Scientist: The target is a lipid/polyisoprenoid-binding YceI-like domain-containing protein from an unclassified Mangrovimonas, possibly one domain of it: MLLTVSSTTGTYKINVKIHPDSQLTIVGNTNINKFNCGFDSKTLEEPIPVEFRRKGDNIYFKKAKLKLNTYLFDCGKKLINKDFQDLIKAETYPDIYLILKEVIPSTTDKNLVNAKVDFKIAGKTKEYTVPVTYDGKDDLSISGKLQLNIRDFDLENPKKLMGLIKVDDVITINFNLHIDTI

The starting design is a 65-residue minibinder: QKEFTEEEIIEIAELMKGYSPFELALLRKIARAIVKNGMEVDTSDLDPEDLMVLQALIAMEEKEQ

A model of the two together, with the target as the first chain:
């Protein structure tokens, strides 16, 4: 390795695997109940190539892209699965992508970071800043939740029972990811 | 296994002050994967100071093996 002083910034290049015991759920609400759609994390077998660099207190990422096949969400009932798939236009856009852009560590809570993440859903991309807690003792575990409005992606809930059942446009995404480097 | 001079150890300690707890947790995980699992990491674009810290974390992990 040639060690030189350079104006270029350093980049780490690794492969990341999401453990199959990881959890990612989408929680939705209607005027009468809640529903949960869990992603089948056992299907996340392929390592993700990730590049990141440090600058100041922040970490910047490239290629840190997680692909979630929309047909691998289970909402507990086949009819609800179909409704979810229709809502997000799964036939045309079968994959949701989560693209990690930047991690900003908290200055006051050492176990908290703010993650800037691009969500690509139904062909639209929106950036969210997600507060994330982490535990890095043995494996890197990250946990958090995000509320998003499906209208941000030009999506619209269908009316049910001639409007008697109203589905809230705001959903909550809960995650607990166990991450390994390979 | 790399041995560090006293001057290098002092420099590494000073460099690590510029790392957040999250960065150190991530880099320790990487170092452990290198030592325990034989993971290869492309360091060709890594600047010298960050490389020195990574090498130190690897050496610390090797010592625990």
């Amino acid at each position: 390795m040639l060690l030189t002083v350079s104006s270029t910034t350093g980049t780490y290049k690794i492969n990341v695997k999401i453990h199959p015991d990881s959890q990612l759920t989408i929680v939705g609400n209607t005027n009468i109940n809640k529903f949960n759609c869990g992603f089948d994390s056992k299907t996340l077998e392929e390592p993700i190539p990730v590049e990141f660099r440090r600058k100041g207190d922040n970490i910047y990422f490239k290629k840190a892209k997680l692909k979630l096949n929309t047909y691998l969400f289970d909402c507990g009932k086949k009819l609800i699965n179909k409704d979810f798939q229709d809502l997000i236009k799964a036939e045309t856009y079968p994959d949701i992508y989560l693209i990690l852009k930047e991690v900003i560590p908290s200055t006051t809570d050492k176990n908290l970071v703010n993650a800037k993440v691009d969500f690509k859903i139904a062909g639209k991309t929106k950036e969210y800043t997600v507060p994330v807690t982490y535990d890095g003792k043995d494996d890197l575990s990250i946990s958090g939740k995000l509320q998003l409005n499906i209208r941000d992606f030009d999506l619209e809930n269908p009316k049910k029972l001639m409007g008697l059942i109203k589905v809230d446009d705001v959903i909550t995404i809960n995650f607990n990811l166990h991450i390994d480097t390979i | 296994q790399k041995e560090f001079t006293e001057e290098e150890i002092i420099e590494i300690a000073e460099l690590m002050k510029g790392y957040s707890p999250f960065e150190l947790a991530l880099l320790r995980k990487i170092a452990r994967a290198i030592v325990k699992n034989g993971m290869e990491v492309d360091t060709s674009d890594l600047d010298p100071e960050d490389l020195m810290v990574l090498q130190a974390l690897i050496a610390m992990e090797e010592k625990e093996q």

Where does it sit?

Colleague: Its second helix lies against target strands bearing Tyr12, Ile14, Phe52, Arg54, Ile59 and Tyr134, and the following loop runs beside the target's Gly10 to Lys13. All structures and binding changes here are computed, not measured.

Scientist: The binder's Leu26 touches target Phe52, Met39 touches target Thr181 and Ile182, and Leu46 touches target Gly10 and Tyr12. Is Leu26→Tyr/Met39→Gln/Leu46→Arg predicted to give the target a stronger partner?

Colleague: No, a far weaker one, with no reliable placement. Making three hydrophobic contacts more polar probably spoils the packing, though no single mutation can be blamed.

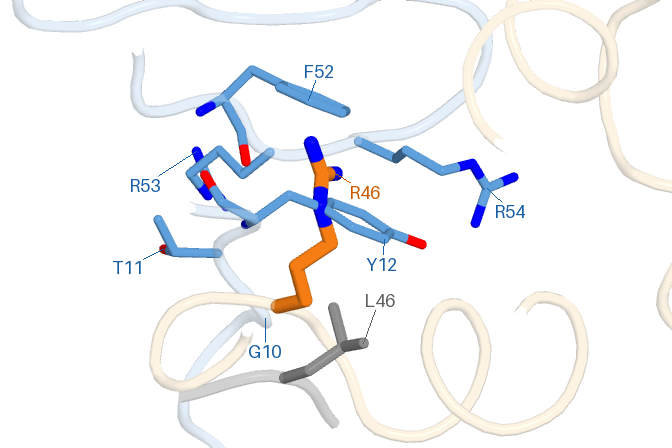
Leu46→Arg overlaid on the earlier pose, with the old side chain gray, the new orange, and target residues including Gly10, Tyr12 and Phe52 blue. These views use one predicted model apiece and draw its polar contacts as dashes; the text goes by what most predictions agree on, which may be fewer bonds.

Scientist: Phe22 nestles among target Ile59, Val103, Val113 and Tyr134, Ala33 grazes target Thr181, and Asp45 pairs with target Lys13. Does the modelled Phe22→Trp/Ala33→Asp/Asp45→Ser variant hold on more tightly?

Colleague: Seemingly not; its predicted grip loosens. The tryptophan additionally reaches target Leu140, and Asp33 hydrogen-bonds to target Thr181. However, Asp33 sits near the target's negative Asp180, and Ser45 forfeits the salt bridge, which may outweigh those gains.

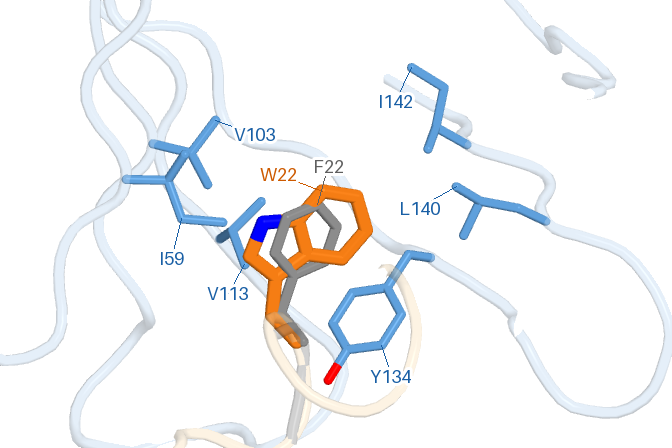
Phe22→Trp among target Ile59, Val103, Val113, Tyr134 and Leu140.

Scientist: Gln1 makes no lasting target contact. Evaluate the effect of Gln1→Asn on predicted affinity.

Colleague: No discernible effect is predicted. Asparagine makes no lasting contact either, presumably because this end lies outside the interface.

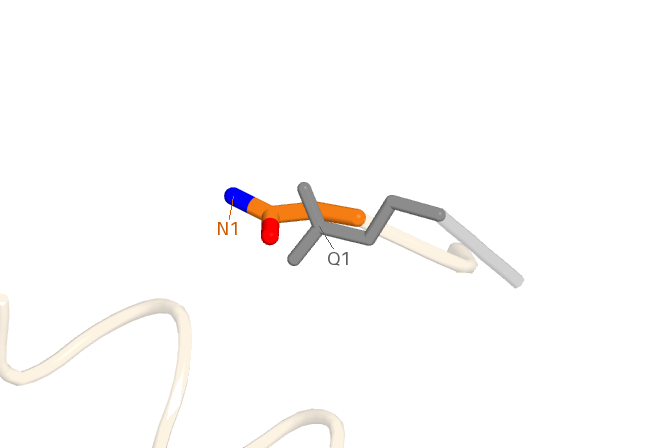
Gln1→Asn, with no target residue close enough to show.

Scientist: Asp47, in the binder's loop, rests against target Gly10. Could you check whether Asp47→Tyr makes a stronger predicted partner?

Colleague: Yes, a far stronger one, and it becomes the best design so far. Tyrosine covers target Thr8, Thr9 and Gly10, while the binder's Asp45 gains backbone hydrogen bonds to the latter two. The broad ring probably helps seat one loop against the other.

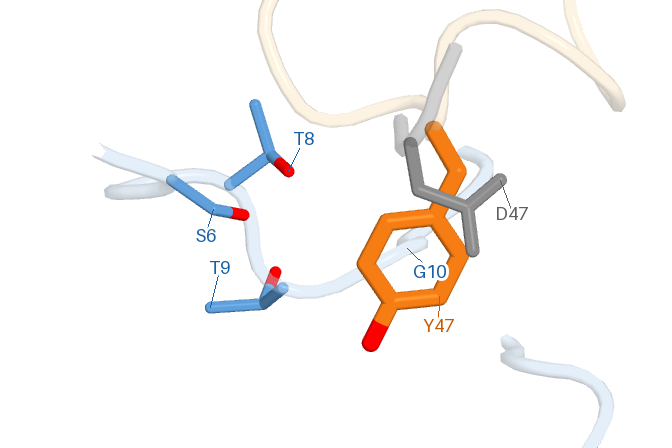
Asp47→Tyr beside target Thr8, Thr9 and Gly10.

Scientist: With Tyr47 kept, Asp45 bonds to that target backbone and still pairs with target Lys13. Does Asp45→Gln tighten the modelled hold?

Colleague: Seemingly not; the predicted grip stays similar. Glutamine loses the salt bridge but hydrogen-bonds to target Thr9 and keeps backbone bonds to target Gly10 and Thr11, plausibly an even trade.

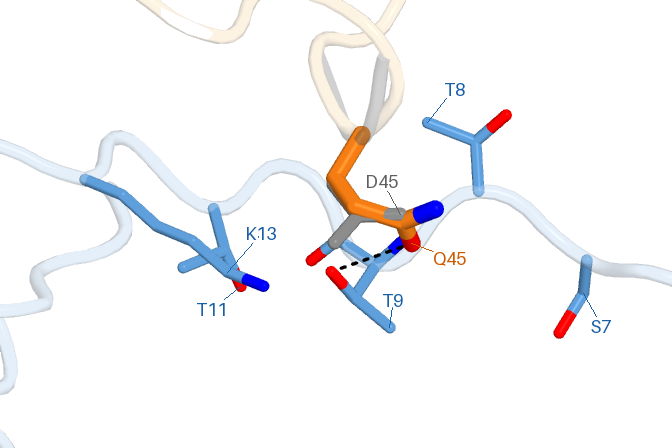
Asp45→Gln near target Thr9, Thr11 and Lys13.

Scientist: Tyr19, just before the second helix, leans on target Arg54. How does Tyr19→Glu affect affinity?

Colleague: Predicted affinity falls sharply. Glutamate forms a salt bridge with that arginine, while the binder's Gly18 loses its backbone hydrogen bond to it. These contacts don't readily explain so large a drop.

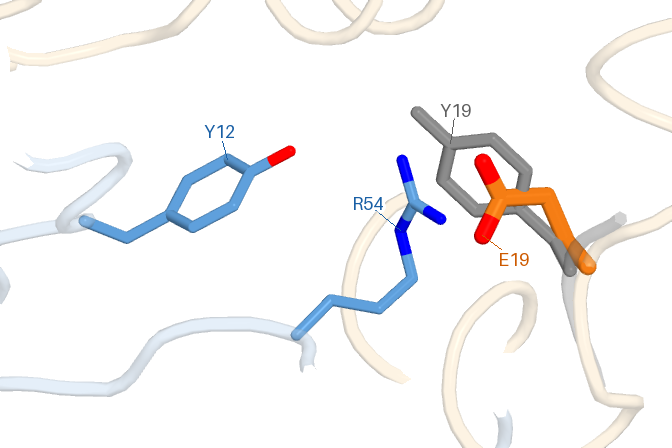
Tyr19→Glu near target Tyr12 and Arg54.

Scientist: On the second helix, Lys29 forms salt bridges with target Asp139 and Asp180. Is Lys29→Asp expected to make a stronger partner than the best design so far?

Colleague: No, an equivalent one. Aspartate sits near the like-charged target Asp139 but hydrogen-bonds to target Thr181. Tolerating a charge reversal suggests those bridges contribute little overall.

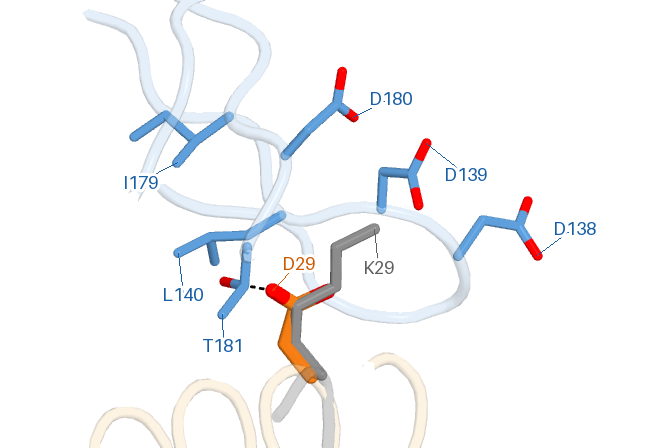
Lys29→Asp near target Asp139, Asp180 and Thr181.

Scientist: Tyr19 contacts target Arg54, Ala25 skims target Tyr134 and Gly136, and Met39 meets target Ile14, Thr181 and Ile182. Does Tyr19→Arg/Ala25→Thr/Met39→Val hold on more tightly in the model?

Colleague: Seemingly yes, and all three carry forward in the best design so far. Thr25 settles against target Tyr134, Val39 retains only target Ile182, and Arg19 lies against target Arg54 despite their shared charge. The binder's Lys29 trades its salt bridges for hydrogen bonds to the backbone of target Gly136 and Asp138. Fuller packing at position 25 may help, but no variant isolates it.

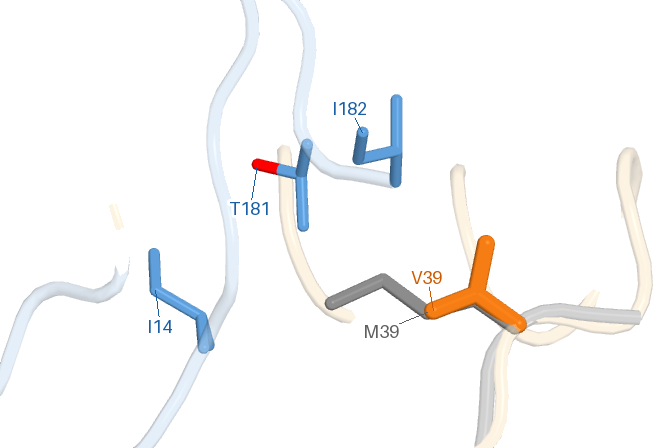
Met39→Val near target Ile14, Thr181 and Ile182.

Scientist: Along the second helix, Leu27 touches target Tyr12, Ile30 touches target Ile14 and Phe52, and Arg32 now has no stable contact. Evaluate Leu27→Tyr/Ile30→Val/Arg32→His.

Colleague: Computed affinity decreases. Tyr27 adds target Phe52 and His32 stays unengaged, but the shorter Val30 only brushes target Ile14. Lost packing at position 30 is a plausible cause.

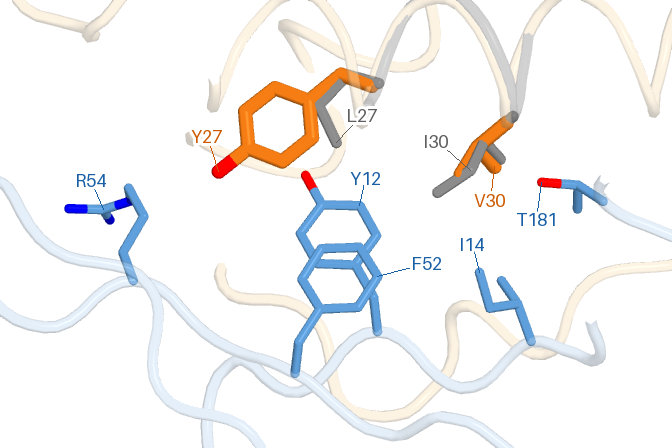
Ile30→Val and Leu27→Tyr near target Tyr12, Ile14 and Phe52.

Scientist: Ser20 meets target Pro105, Pro21 meets target Lys110, and Asp50, on the third helix, pairs with target Arg54. Does Ser20→Ile/Pro21→Ala/Asp50→Glu give a stronger predicted partner?

Colleague: No, a far weaker one, without a dependable bound structure. Serine and proline often favor the start of a helix, so replacing them may unsettle it, and the longer glutamate might misplace the salt bridge.

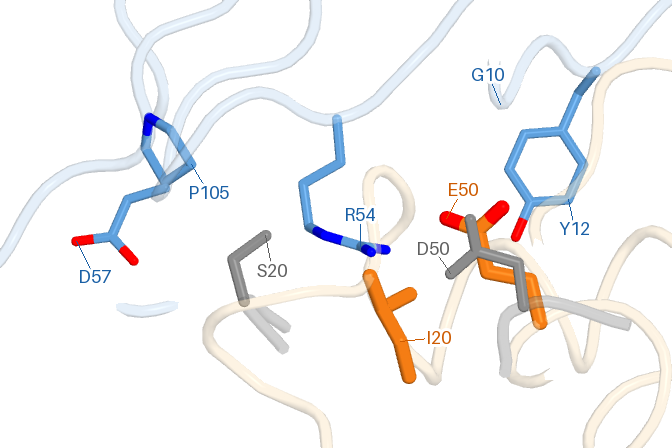
Ser20→Ile and Asp50→Glu overlaid on the earlier pose, near target Tyr12, Arg54 and Pro105.

Scientist: Arg19 rests on target Arg54, Leu27 on target Tyr12, and Ile30 on target Ile14 and Phe52. Is Arg19→Lys/Leu27→Phe/Ile30→Leu expected to grip more tightly?

Colleague: Seemingly not; its predicted grip loosens greatly. Phe27 keeps target Tyr12, but Lys19 loses its packing while remaining near the positive arginine, and Leu30 only grazes target Ile14 and Thr181. Shape apparently matters even when charge and hydrophobicity are preserved.

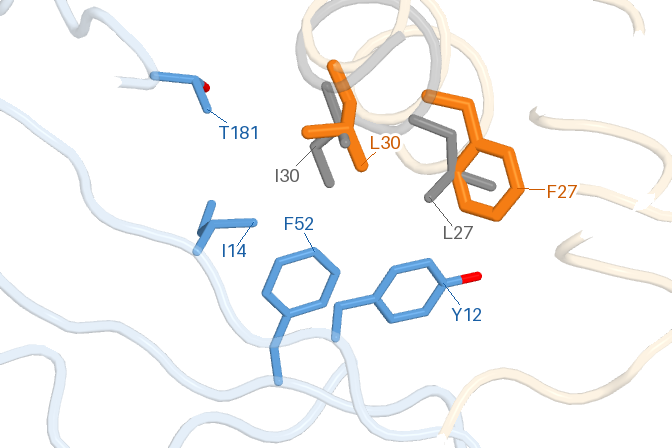
Ile30→Leu and Leu27→Phe near target Tyr12, Ile14, Phe52 and Thr181.

Scientist: Arg19, Pro21 and Leu27 contact the target's Arg54, Lys110 and Tyr12, respectively. What does Arg19→Glu/Pro21→Trp/Leu27→Trp do to affinity?

Colleague: Predicted affinity drops steeply, and the binder's position becomes uncertain. Two bulky tryptophans may crowd the interface, and glutamate at 19 already fares badly as a lone replacement for tyrosine.

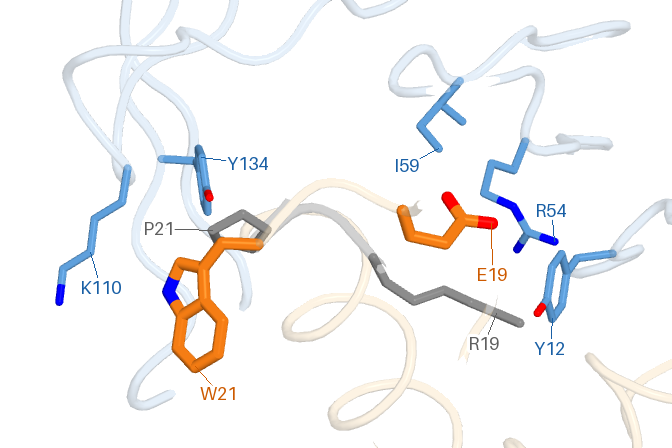
Arg19→Glu and Pro21→Trp overlaid on the earlier pose, near target Arg54, Lys110 and Tyr134.

Scientist: Ile30 sits against target Ile14 and Phe52, Arg32 is unengaged, and Leu46 touches target Tyr12. Could you check whether Ile30→Thr/Arg32→Tyr/Leu46→Phe makes a stronger partner?

Colleague: A far weaker one is predicted. Thr30 contacts target Tyr12 instead, Tyr32 finds no steady partner, and Phe46 touches target Gly10 and Tyr12. The binder's Asp45 loses its bonds to target Thr11 and Lys13. A polar residue in the hydrophobic patch and a disturbed loop could both contribute.

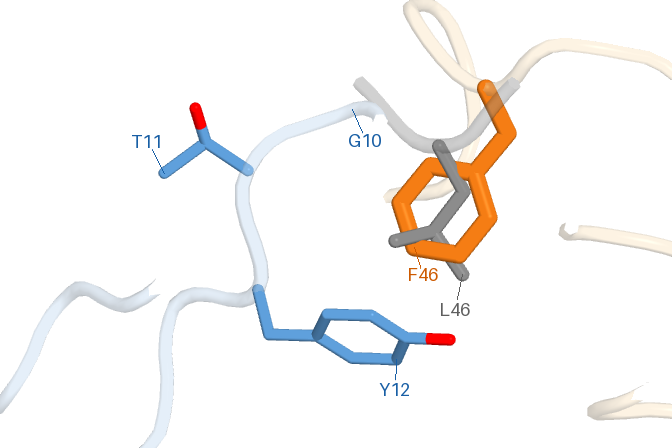
Leu46→Phe beside target Gly10, Thr11 and Tyr12.

Scientist: Arg32 remains free, Asp45 bonds to the target's loop and Lys13, and Asp50 pairs with target Arg54. Does Arg32→Leu/Asp45→Gln/Asp50→Leu tighten the modelled hold?

Colleague: Seemingly not; the predicted grip is far looser, with no trustworthy placement. Since Asp45→Gln alone is tolerated in an earlier design, suspicion falls on removing Asp50's charge, although Leu32 could contribute.

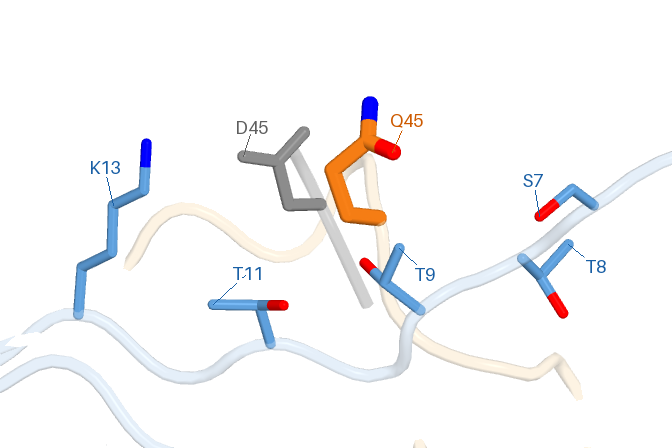
Asp45→Gln near target Thr8, Thr9, Thr11 and Lys13.

Scientist: Lys29 hydrogen-bonds to the backbone of target Gly136 and Asp138 and touches target Leu140. Evaluate Lys29→Val.

Colleague: There is no discernible effect on computed affinity. Valine keeps the packing against target Gly136 and Leu140, while the binder's Arg32 takes up hydrogen bonds to the neighboring target backbone, perhaps compensating.

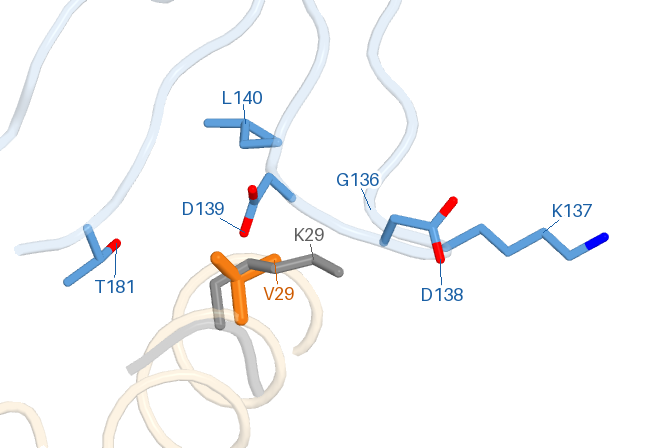
Lys29→Val near target Gly136, Asp138 and Leu140.

Scientist: Val41, in the binder's loop, only brushes target Lys13 and Ile14. Is Val41→Ile predicted to make a stronger partner?

Colleague: No, an equivalent one. Isoleucine brushes the same residues, so its extra carbon apparently adds little.

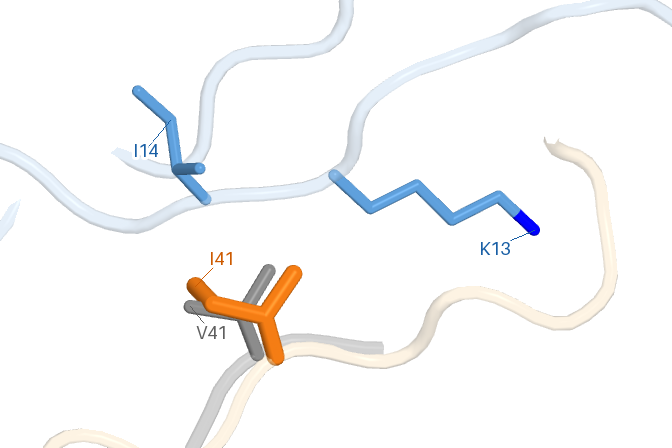
Val41→Ile near target Lys13 and Ile14.

Scientist: Which design is best overall?

Colleague: The one carrying Tyr19→Arg/Ala25→Thr/Met39→Val/Asp47→Tyr, predicted to bind far better than the start: QKEFTEEEIIEIAELMKGRSPFELTLLRKIARAIVKNGVEVDTSDLYPEDLMVLQALIAMEEKEQ

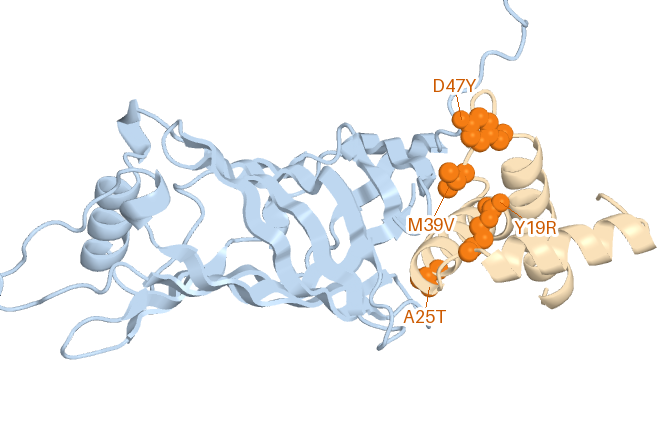
The final complex, with the target pale blue, the binder pale orange, and side chains differing from the start as orange spheres.

Scientist: What does this target want from a binder?

Colleague: The predictions favor tyrosine at binder position 47 against target Thr8 to Gly10, the only gain traced to a single mutation, with the backbone at position 45 bonded alongside. They also favor a closely fitted hydrophobic face on the binder: Phe22 in the pocket by target Tyr134, and Leu26, Leu27, Ile30 and Leu46 over target Tyr12, Ile14 and Phe52. The binder's acidic Glu23 and Asp50 pair with target Arg54. Its Arg19, Thr25 and Val39 are supported only as a group, while positions 1, 29, 41 and 45 tolerate the single mutations tried.

The predictions disfavor glutamate at binder position 19, even when it makes a salt bridge. Replacing the binder's Ser20, Pro21, Leu27, Ile30, Leu46 or Asp50 also looks risky, although that evidence comes entirely from combined mutations.